The target is a septum formation-related domain-containing protein from Actinomycetes: MARSTPTVAVTRAVVTSAALALALTGCSTVEDLFGNDDEGNEVERDEETDAVTEAVENAGIFNIQVGDCIGSFAPDDGGMVETVDMFPCEQEYEQQIFLITQISGDELPDDETLEQQVVDECVPAFEEFVGTPYGETSLRINYLSPSPESWEDDDRDIVCTAYDPEGPLTGSLEGSER

The starting design is a 63-residue minibinder: GAYQLNASYEDRLNFELTYLSYELEKIIKDYIKSGGKDPEKTKKKYEKMLKEYEKYKKLYDEQ

Here is the predicted structure of the unmutated complex.
């Protein structure tokens, strides 16, 4: 073998090293399956409620759950959000997650269809979570949704958050009728 | 893993315009379906939401 289908031998003069590296890489892949790679700091949660119990900077974005009170989104140069600050909801925070839902289908919708779906998902969920219709509050909705780039990385999520344009929040918005 | 931020300032304006467009259309549809019930209440609700729509449209046009 080892060669390969052609150039497959990727492994030409250094085939043996590549083979050994592949074995070691296999072990690393197991850790990636559990999402330890590039996830940021660990999030401490109450075992019964799942509420965040200690403020944490730069938690991996995939650790978020409905109800979490978080900092502002901080995208990289490509617009991707890899981490977010997380807080106990009793502390000051920027926004609270009230919905995480998934887009079904094989293709990313076009921009207009996607925007409409974000509205259709977030607005009713806001009223259910907060207890006040969106048109009757000063709270506003922020969101994450897939791009062509993140879609290729299997991002299928719409994430809806509530924030106050006039300043930070404290206390959970759930059931607050705020 | 990462998520894409689509909620830039422009995206948030688009969200509000999309929401308000739907609500404005729904107000008219509901009024027609009711057979014209409460025309002054309908007008007031419509005008309030239209004012919000025009606010966000102006912001969108200004960047």
């Amino acid at each position: 073998m080892a060669r390969s289908t052609p150039t497959v031998a990727v492994t030409r003069a250094v085939v043996t090293s590549a083979a050994l590296a592949l074995a070691l890489t296999g072990c690393s892949t197991v850790e990636d399956l559990f999402g330890n790679d590039d996830e940021g700091n660990e999030v401490e949660r109450d075992e019964e409620t799942d509420a965040v119990t200690e403020a944490v900077e730069n938690a991996g974005i995939f650790n978020i759950q409905v109800g979490d009170c978080i900092g502002s989104f901080a995208p990289d140069d490509g617009g991707m959000v890899e981490t977010v600050d997380m807080f106990p909801c009793e502390q000051e925070y920027e926004q609270q997650i009230f919905l995480i839902t998934q887009i079904s289908g094989d293709e990313l919708p076009d921009d207009e269809t996607l925007e409409q779906q974000v509205v259709d998902e977030c607005v009713p969920a806001f009223e259910e979570f907060v207890g006040t219709p969106y048109g009757e509050t000063s709270l506003r909705i922020n969101y994450l949704s897939p791009s062509p780039e993140s879609w290729e990385d299997d991002d299928r999520d719409i994430v809806c958050t509530a924030y106050d344009p006039e300043g930070p929040l404290t206390g959970s918005l759930e059931g607050s009728e705020r | 893993g990462a998520y894409q931020l689509n909620a830039s300032y422009e995206d948030r304006l688009n969200f509000e315009l999309t929401y308000l467009s739907y609500e404005l259309e729904k107000i008219i549809k509901d009024y027609i379906k009711s057979g014209g019930k409460d025309p002054e209440k309908t007008k007031k609700k419509y005008e309030k939401m239209l004012k919000e729509y025009e606010k966000y449209k102006k912001l969108y046009d200004e960047q």

The binder's opening loop lies along target G79 to E82, with binder Y3 against target I61, F62, L144 and V159. Its first helix crosses a hydrophobic target patch including V119, V123, Y134 and I141, bordered by E115 and R140. All structures and outcomes here are computed predictions about the interface, not measurements. Each candidate makes substitutions in the incumbent, the best binder so far.

## Candidate 1

Q: Binder A2 touches target M80 and E82, N6 hydrogen-bonds to target Y143 and S145, N14 grazes target E115, and F15 sits in the hydrophobic patch. Is predicted binding preserved, improved, or reduced following A2E, N6D, N14H and F15Y?

A: Greatly reduced. No reliable pose emerges, so contacts cannot tell us which substitution is responsible. The start remains the incumbent.

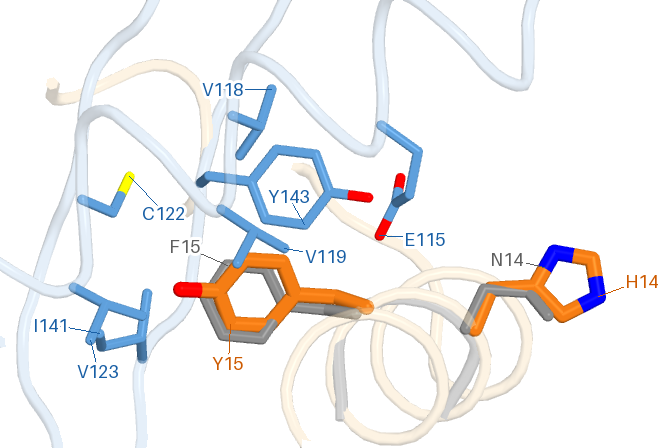
F15Y and N14H are overlaid on the earlier pose, old side chains gray and new orange, with target residues including E115, V119 and Y143 in blue. The close-ups each come from a single predicted structure, whose polar contacts are dashed; the text follows the consensus of the predictions, so the two can differ.

## Candidate 2

Q: Binder Y22, on the first helix, has no consistent target contact. What does Y22N do to the modelled interaction?

A: It tightens it. N22 only brushes target Q116, V119 and D120, but a small polar side chain may fit beside this helix more easily than a ring. Y22N is carried forward.

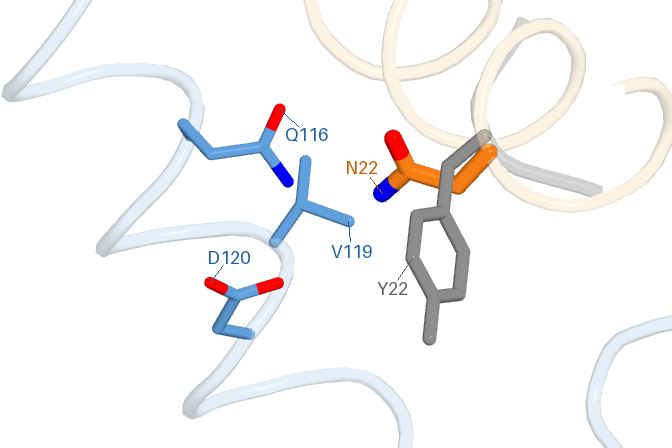
Y22N is shown beside target Q116, V119 and D120.

## Candidate 3

Q: Binder Q4 hydrogen-bonds to target G79 and S147, while F15 nestles among target V118, V119 and I141. What would you expect Q4I and F15W to do to binding strength?

A: Probably weaken it severely. No dependable pose is found, and both are dropped. Isoleucine cannot make side-chain hydrogen bonds, and tryptophan may fit the patch poorly.

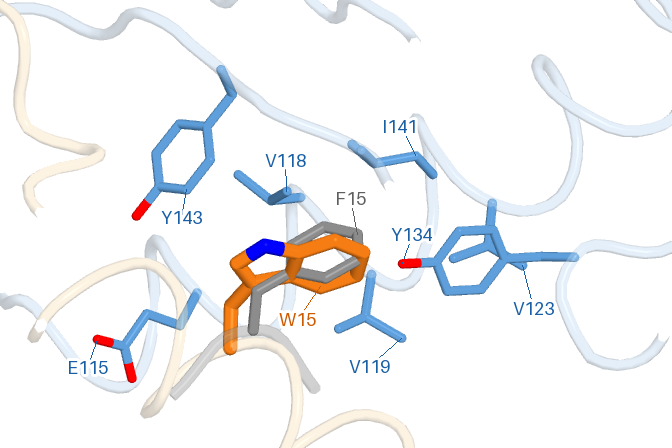
F15W is shown among target V118, V119, Y134 and I141.

## Candidate 4

Q: Binder E16 hydrogen-bonds to target Y134 and forms a salt bridge with target R140, which Y56 grazes from the binder's second helix. Do E16W and Y56W preserve, improve, or reduce predicted binding?

A: They reduce it sharply, leaving the placement uncertain. Trading a charge pair for bulky rings is a plausible cause. The incumbent stands.

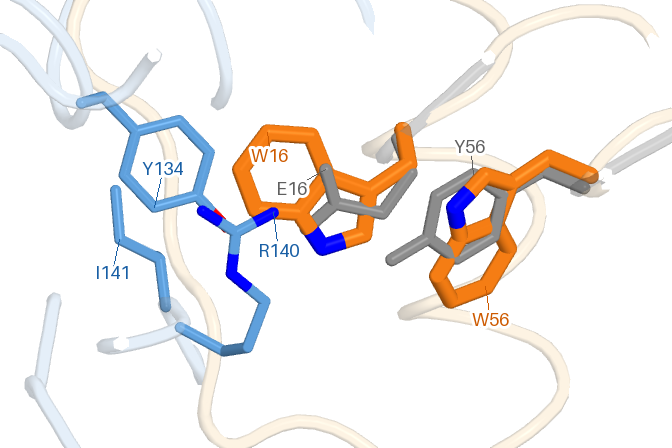
E16W and Y56W are overlaid on the earlier pose near target Y134, R140 and I141.

## Candidate 5

Q: Binder L5 rests against target F73, P75 and L144 and shares a backbone hydrogen bond with target G79; binder D11 skims target E115 and Y143. What do L5S and D11N do to the modelled interaction?

A: They tighten it, and both are kept. S5 bonds to target G78's backbone, N11 to target Y143's backbone, and binder S8 to target D76 and N142, although binder Q4 loses hydrogen bonds. Removing a negative charge near target E115 may also help.

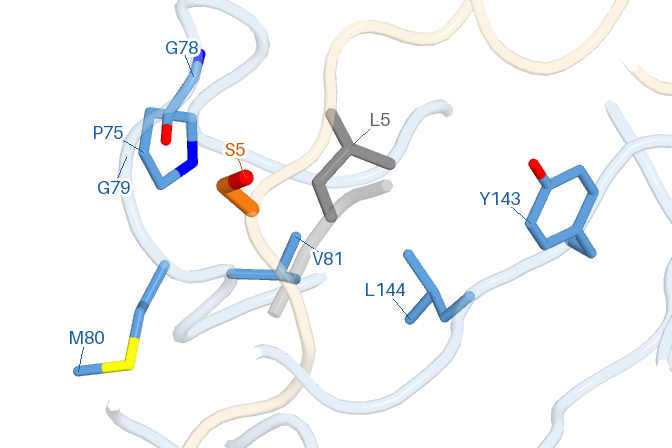
L5S is shown with target P75, G78, G79 and L144.

## Candidate 6

Q: Binder A2 now leans on target M80. What would you expect A2L to do to binding strength, if anything?

A: Probably weaken it. L2 reaches target I61, I64, D157 and V159, but binder S8 and N11 lose their new hydrogen bonds. Accommodating leucine may pull the loop out of position, so alanine stays.

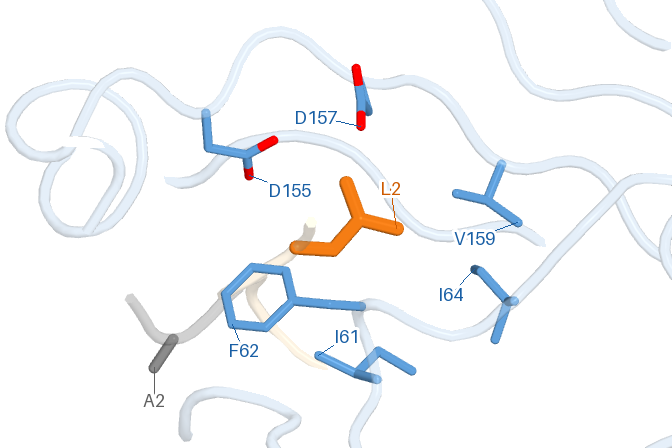
A2L is shown near target I61, I64 and V159, with the old binder laid onto the new pose.

## Candidate 7

Q: Binder F15 occupies the hydrophobic patch, and N22 now hydrogen-bonds to target Q116. Is predicted binding preserved, improved, or reduced following F15Q and N22H?

A: Heavily reduced, with no trustworthy pose. A polar amide probably substitutes poorly for a ring among valines, and histidine may disturb the bond to target Q116. Neither is kept.

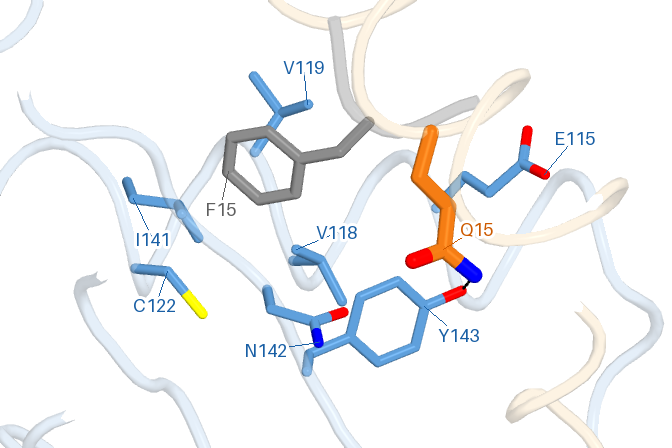
F15Q is shown among target V118, V119, C122 and I141.

## Candidate 8

Q: Binder N11 bonds to target Y143's backbone, and N22 to target Q116. What do N11I and N22Y do to the modelled interaction?

A: They loosen it greatly. I11 still touches target Y143 but cannot replace the hydrogen bond, and Y22 finds no lasting partner. Candidate 2 suggests that tyrosine's return accounts for some of the loss. Both asparagines stay.

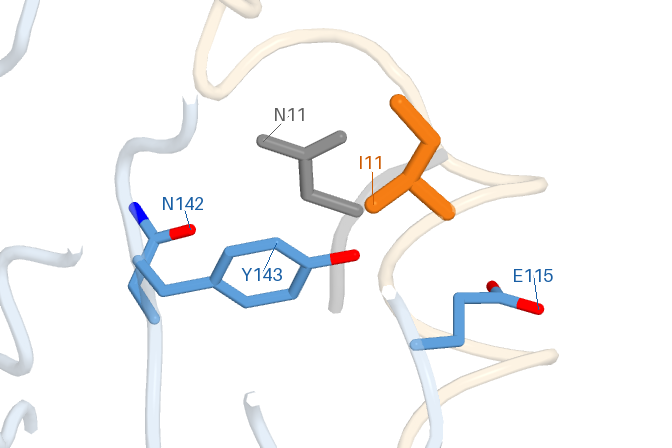
N11I is shown beside target E115, N142 and Y143.

## Candidate 9

Q: Binder F15 spans the hydrophobic patch, while Y56 lightly touches target R140. What would you expect F15L and Y56R to do to binding strength?

A: Probably weaken it a great deal. L15 keeps target V119, I141 and Y143 but loses V118, C122, V123 and Y134. R56 puts positive charge near target R140. Underfilling and repulsion could both contribute, and the incumbent remains.

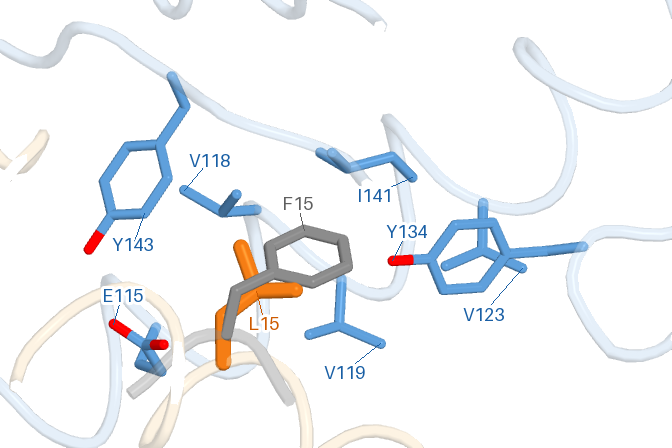
F15L is shown among target V119, V123, I141 and Y143.

## Candidate 10

Q: Binder Q4 now lies against target S145 and P146, and F15's contacts include target C122 and a backbone hydrogen bond to target E115. Do Q4H and F15W preserve, improve, or reduce predicted binding?

A: They reduce it steeply and are discarded. H4 bonds to target G78 and S145, but W15 loses both contacts just named, and binder S8 and N11 lose hydrogen bonds. The larger ring may seat the helix differently.

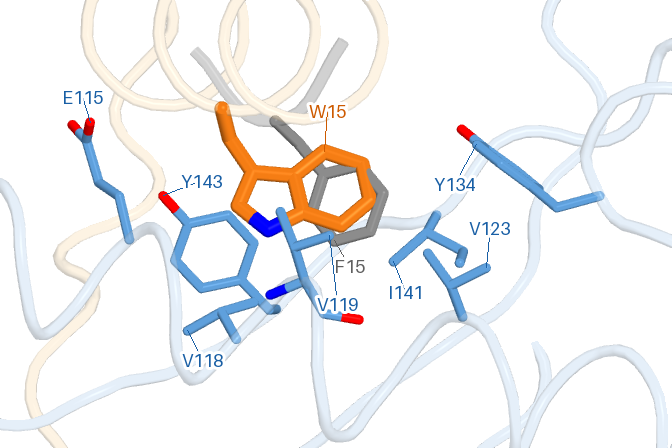
F15W is shown with target E115, V119, Y134 and Y143.

## Candidate 11

Q: Binder G1 grazes target I61, Y3 touches target L144 and V159 and bonds to target D157, F15 fills the patch, and Y56 skims target R140. What do G1D, Y3R, F15Y and Y56R do to the modelled interaction?

A: They loosen it severely, and the pose shifts. R3 forms salt bridges with target D155 and D157, but Y15 touches only target E115. D1 approaches target E149 and D153, and R56 target R140. These like charges and the vacated patch probably outweigh the bridges. None is retained.

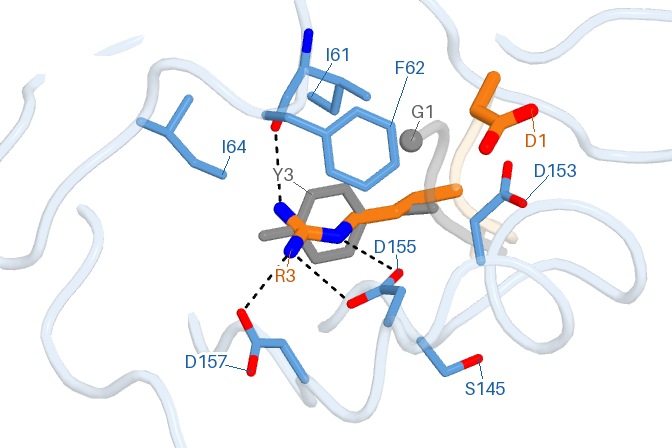
Y3R and G1D are shown with target I61, D153, D155 and D157.

## Candidate 12

Q: Binder R12 lies against target N142 and Y163, and F15 reaches across the patch to target V123. What would you expect R12K and F15Y to do to binding strength?

A: Probably weaken it greatly. K12 keeps the same partners, but Y15 loses target V123, and binder S8 and N11 lose hydrogen bonds. Suspicion falls on tyrosine's hydroxyl, which is costly to bury among nonpolar groups. The incumbent holds.

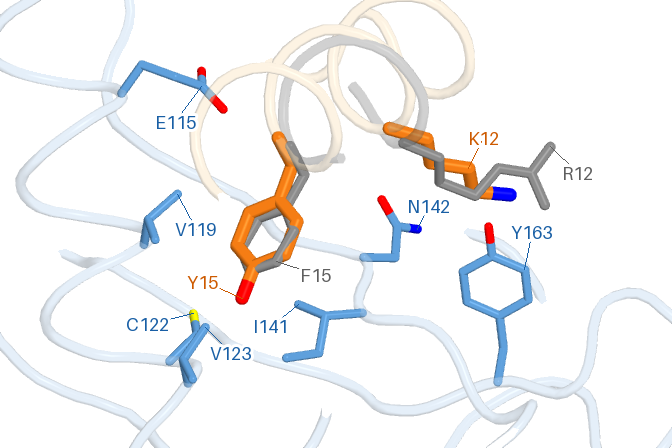
F15Y and R12K are shown with target V119, V123, N142 and Y163.

## Candidate 13

Q: Binder A7 brushes target D76 and N14 brushes target E115, while the binder's helical Y31 and M49 make no stable target contact. Is predicted binding preserved, improved, or reduced following A7D, N14S, Y31F and M49T?

A: Improved, and all four join the incumbent. D7 hydrogen-bonds to target N142, S14 to target E115, and binder Q4 again to target G79. These bonds may outweigh those lost by binder S8 and N11. F31 and T49 stay off the interface, though no individual effect can be separated.

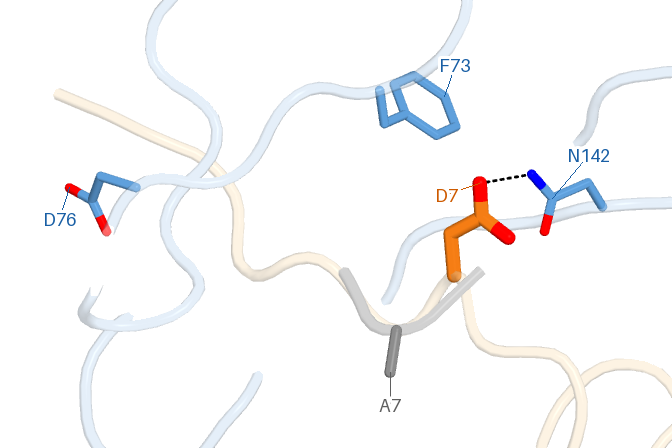
A7D is shown beside target F73, D76 and N142.

## Candidate 14

Q: Binder S5 touches target P75, N6 bonds to target S145, E16 pairs with target R140, and Y19 contacts target V123, Y134 and G135. What do S5A, N6L, E16Q and Y19A do to the modelled interaction?

A: They loosen it, and none is adopted. A5 keeps serine's contacts, but L6 loses the bonds to target S145, Q16 trades the salt bridge for a bond to target I141's backbone, and A19 no longer reaches target V123 or G135. These losses probably add up.

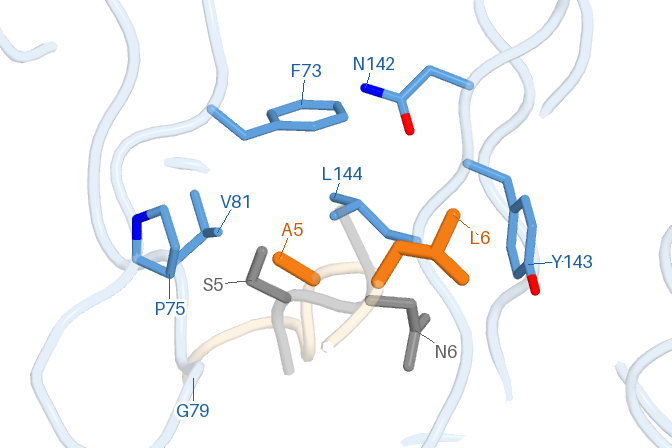
S5A and N6L are shown with target P75, G79 and Y143.

## Candidate 15

Q: Binder S5, S14 and N22 hydrogen-bond to target G79, E115 and Q116 respectively, and F15 covers the patch. What would you expect S5D, S14D, F15Y and N22S to do to binding strength?

A: Probably weaken it drastically, so the incumbent stays. Without a credible pose we can only suspect the tyrosine hydroxyl, along with a new acid beside target E115.

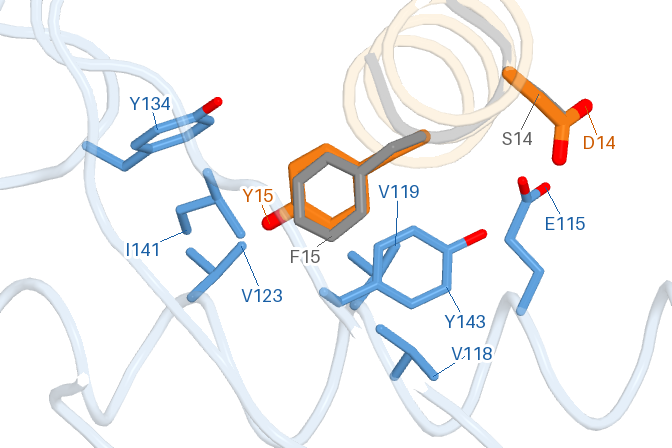
F15Y and S14D are overlaid on the earlier pose near target E115, V119 and Y143.

## Candidate 16

Q: Binder R12 now touches and hydrogen-bonds to target Y163. Is predicted binding preserved, improved, or reduced following R12H?

A: Roughly preserved. H12 rests against target N142 and Y163 without the hydrogen bond, suggesting that this bond is replaceable. With no clear gain, the incumbent keeps arginine.

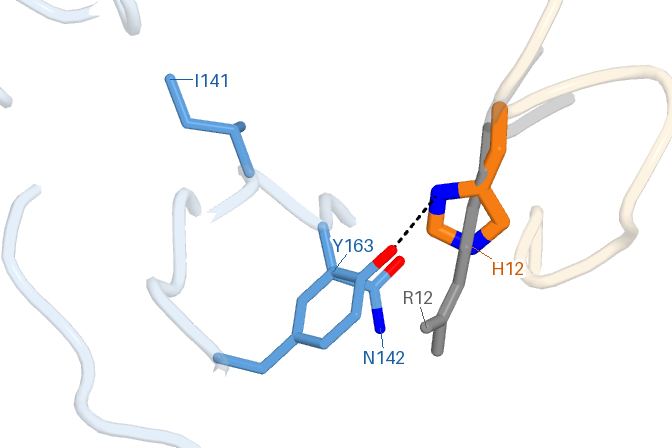
R12H is shown beside target I141, N142 and Y163.

## What the target wants

The best design is candidate 13: GAYQSNDSYENRLSFELTYLSNELEKIIKDFIKSGGKDPEKTKKKYEKTLKEYEKYKKLYDEQ

It carries L5S, A7D, D11N, N14S, Y22N, Y31F and M49T, and its predicted binding is far better than the start's, with a confidently modelled interface.

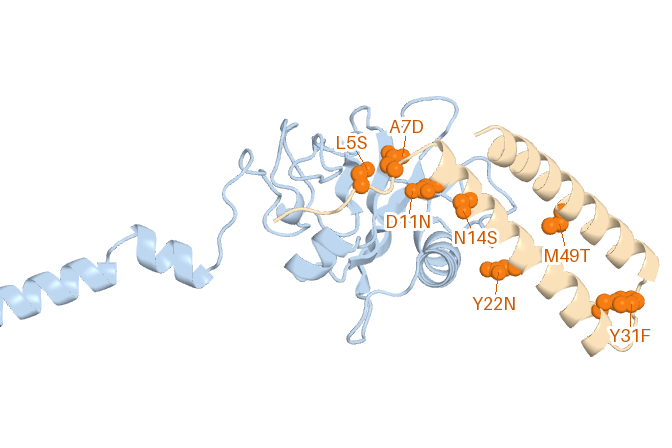
The final complex shows the target in pale blue and the binder in pale orange, with side chains that differ from the start as orange spheres.

The predictions favor phenylalanine at binder position 15, against target V118, V119, C122, V123, Y134, I141 and Y143. Every candidate with tyrosine, tryptophan, leucine or glutamine there fares far worse, although each also carries other substitutions. Nearby, the favored designs keep acidic E16 facing target R140 and aromatic Y19 over target V123 and Y134. In the loop they keep Y3 for hydrophobic packing and a bond to target D157, and N6 for bonds to target S145.

Around this core, the predictions favor small polar side chains at binder positions 5, 7, 11, 14 and 22, though only N22 is tested alone. Position 12 accepts arginine or histidine. They disfavor leucine at 2 and tyrosine at 22 and, less certainly, like charges beside target E115, R140 or D153. Extra contacts are no assurance of better predicted binding when existing ones are lost to make them.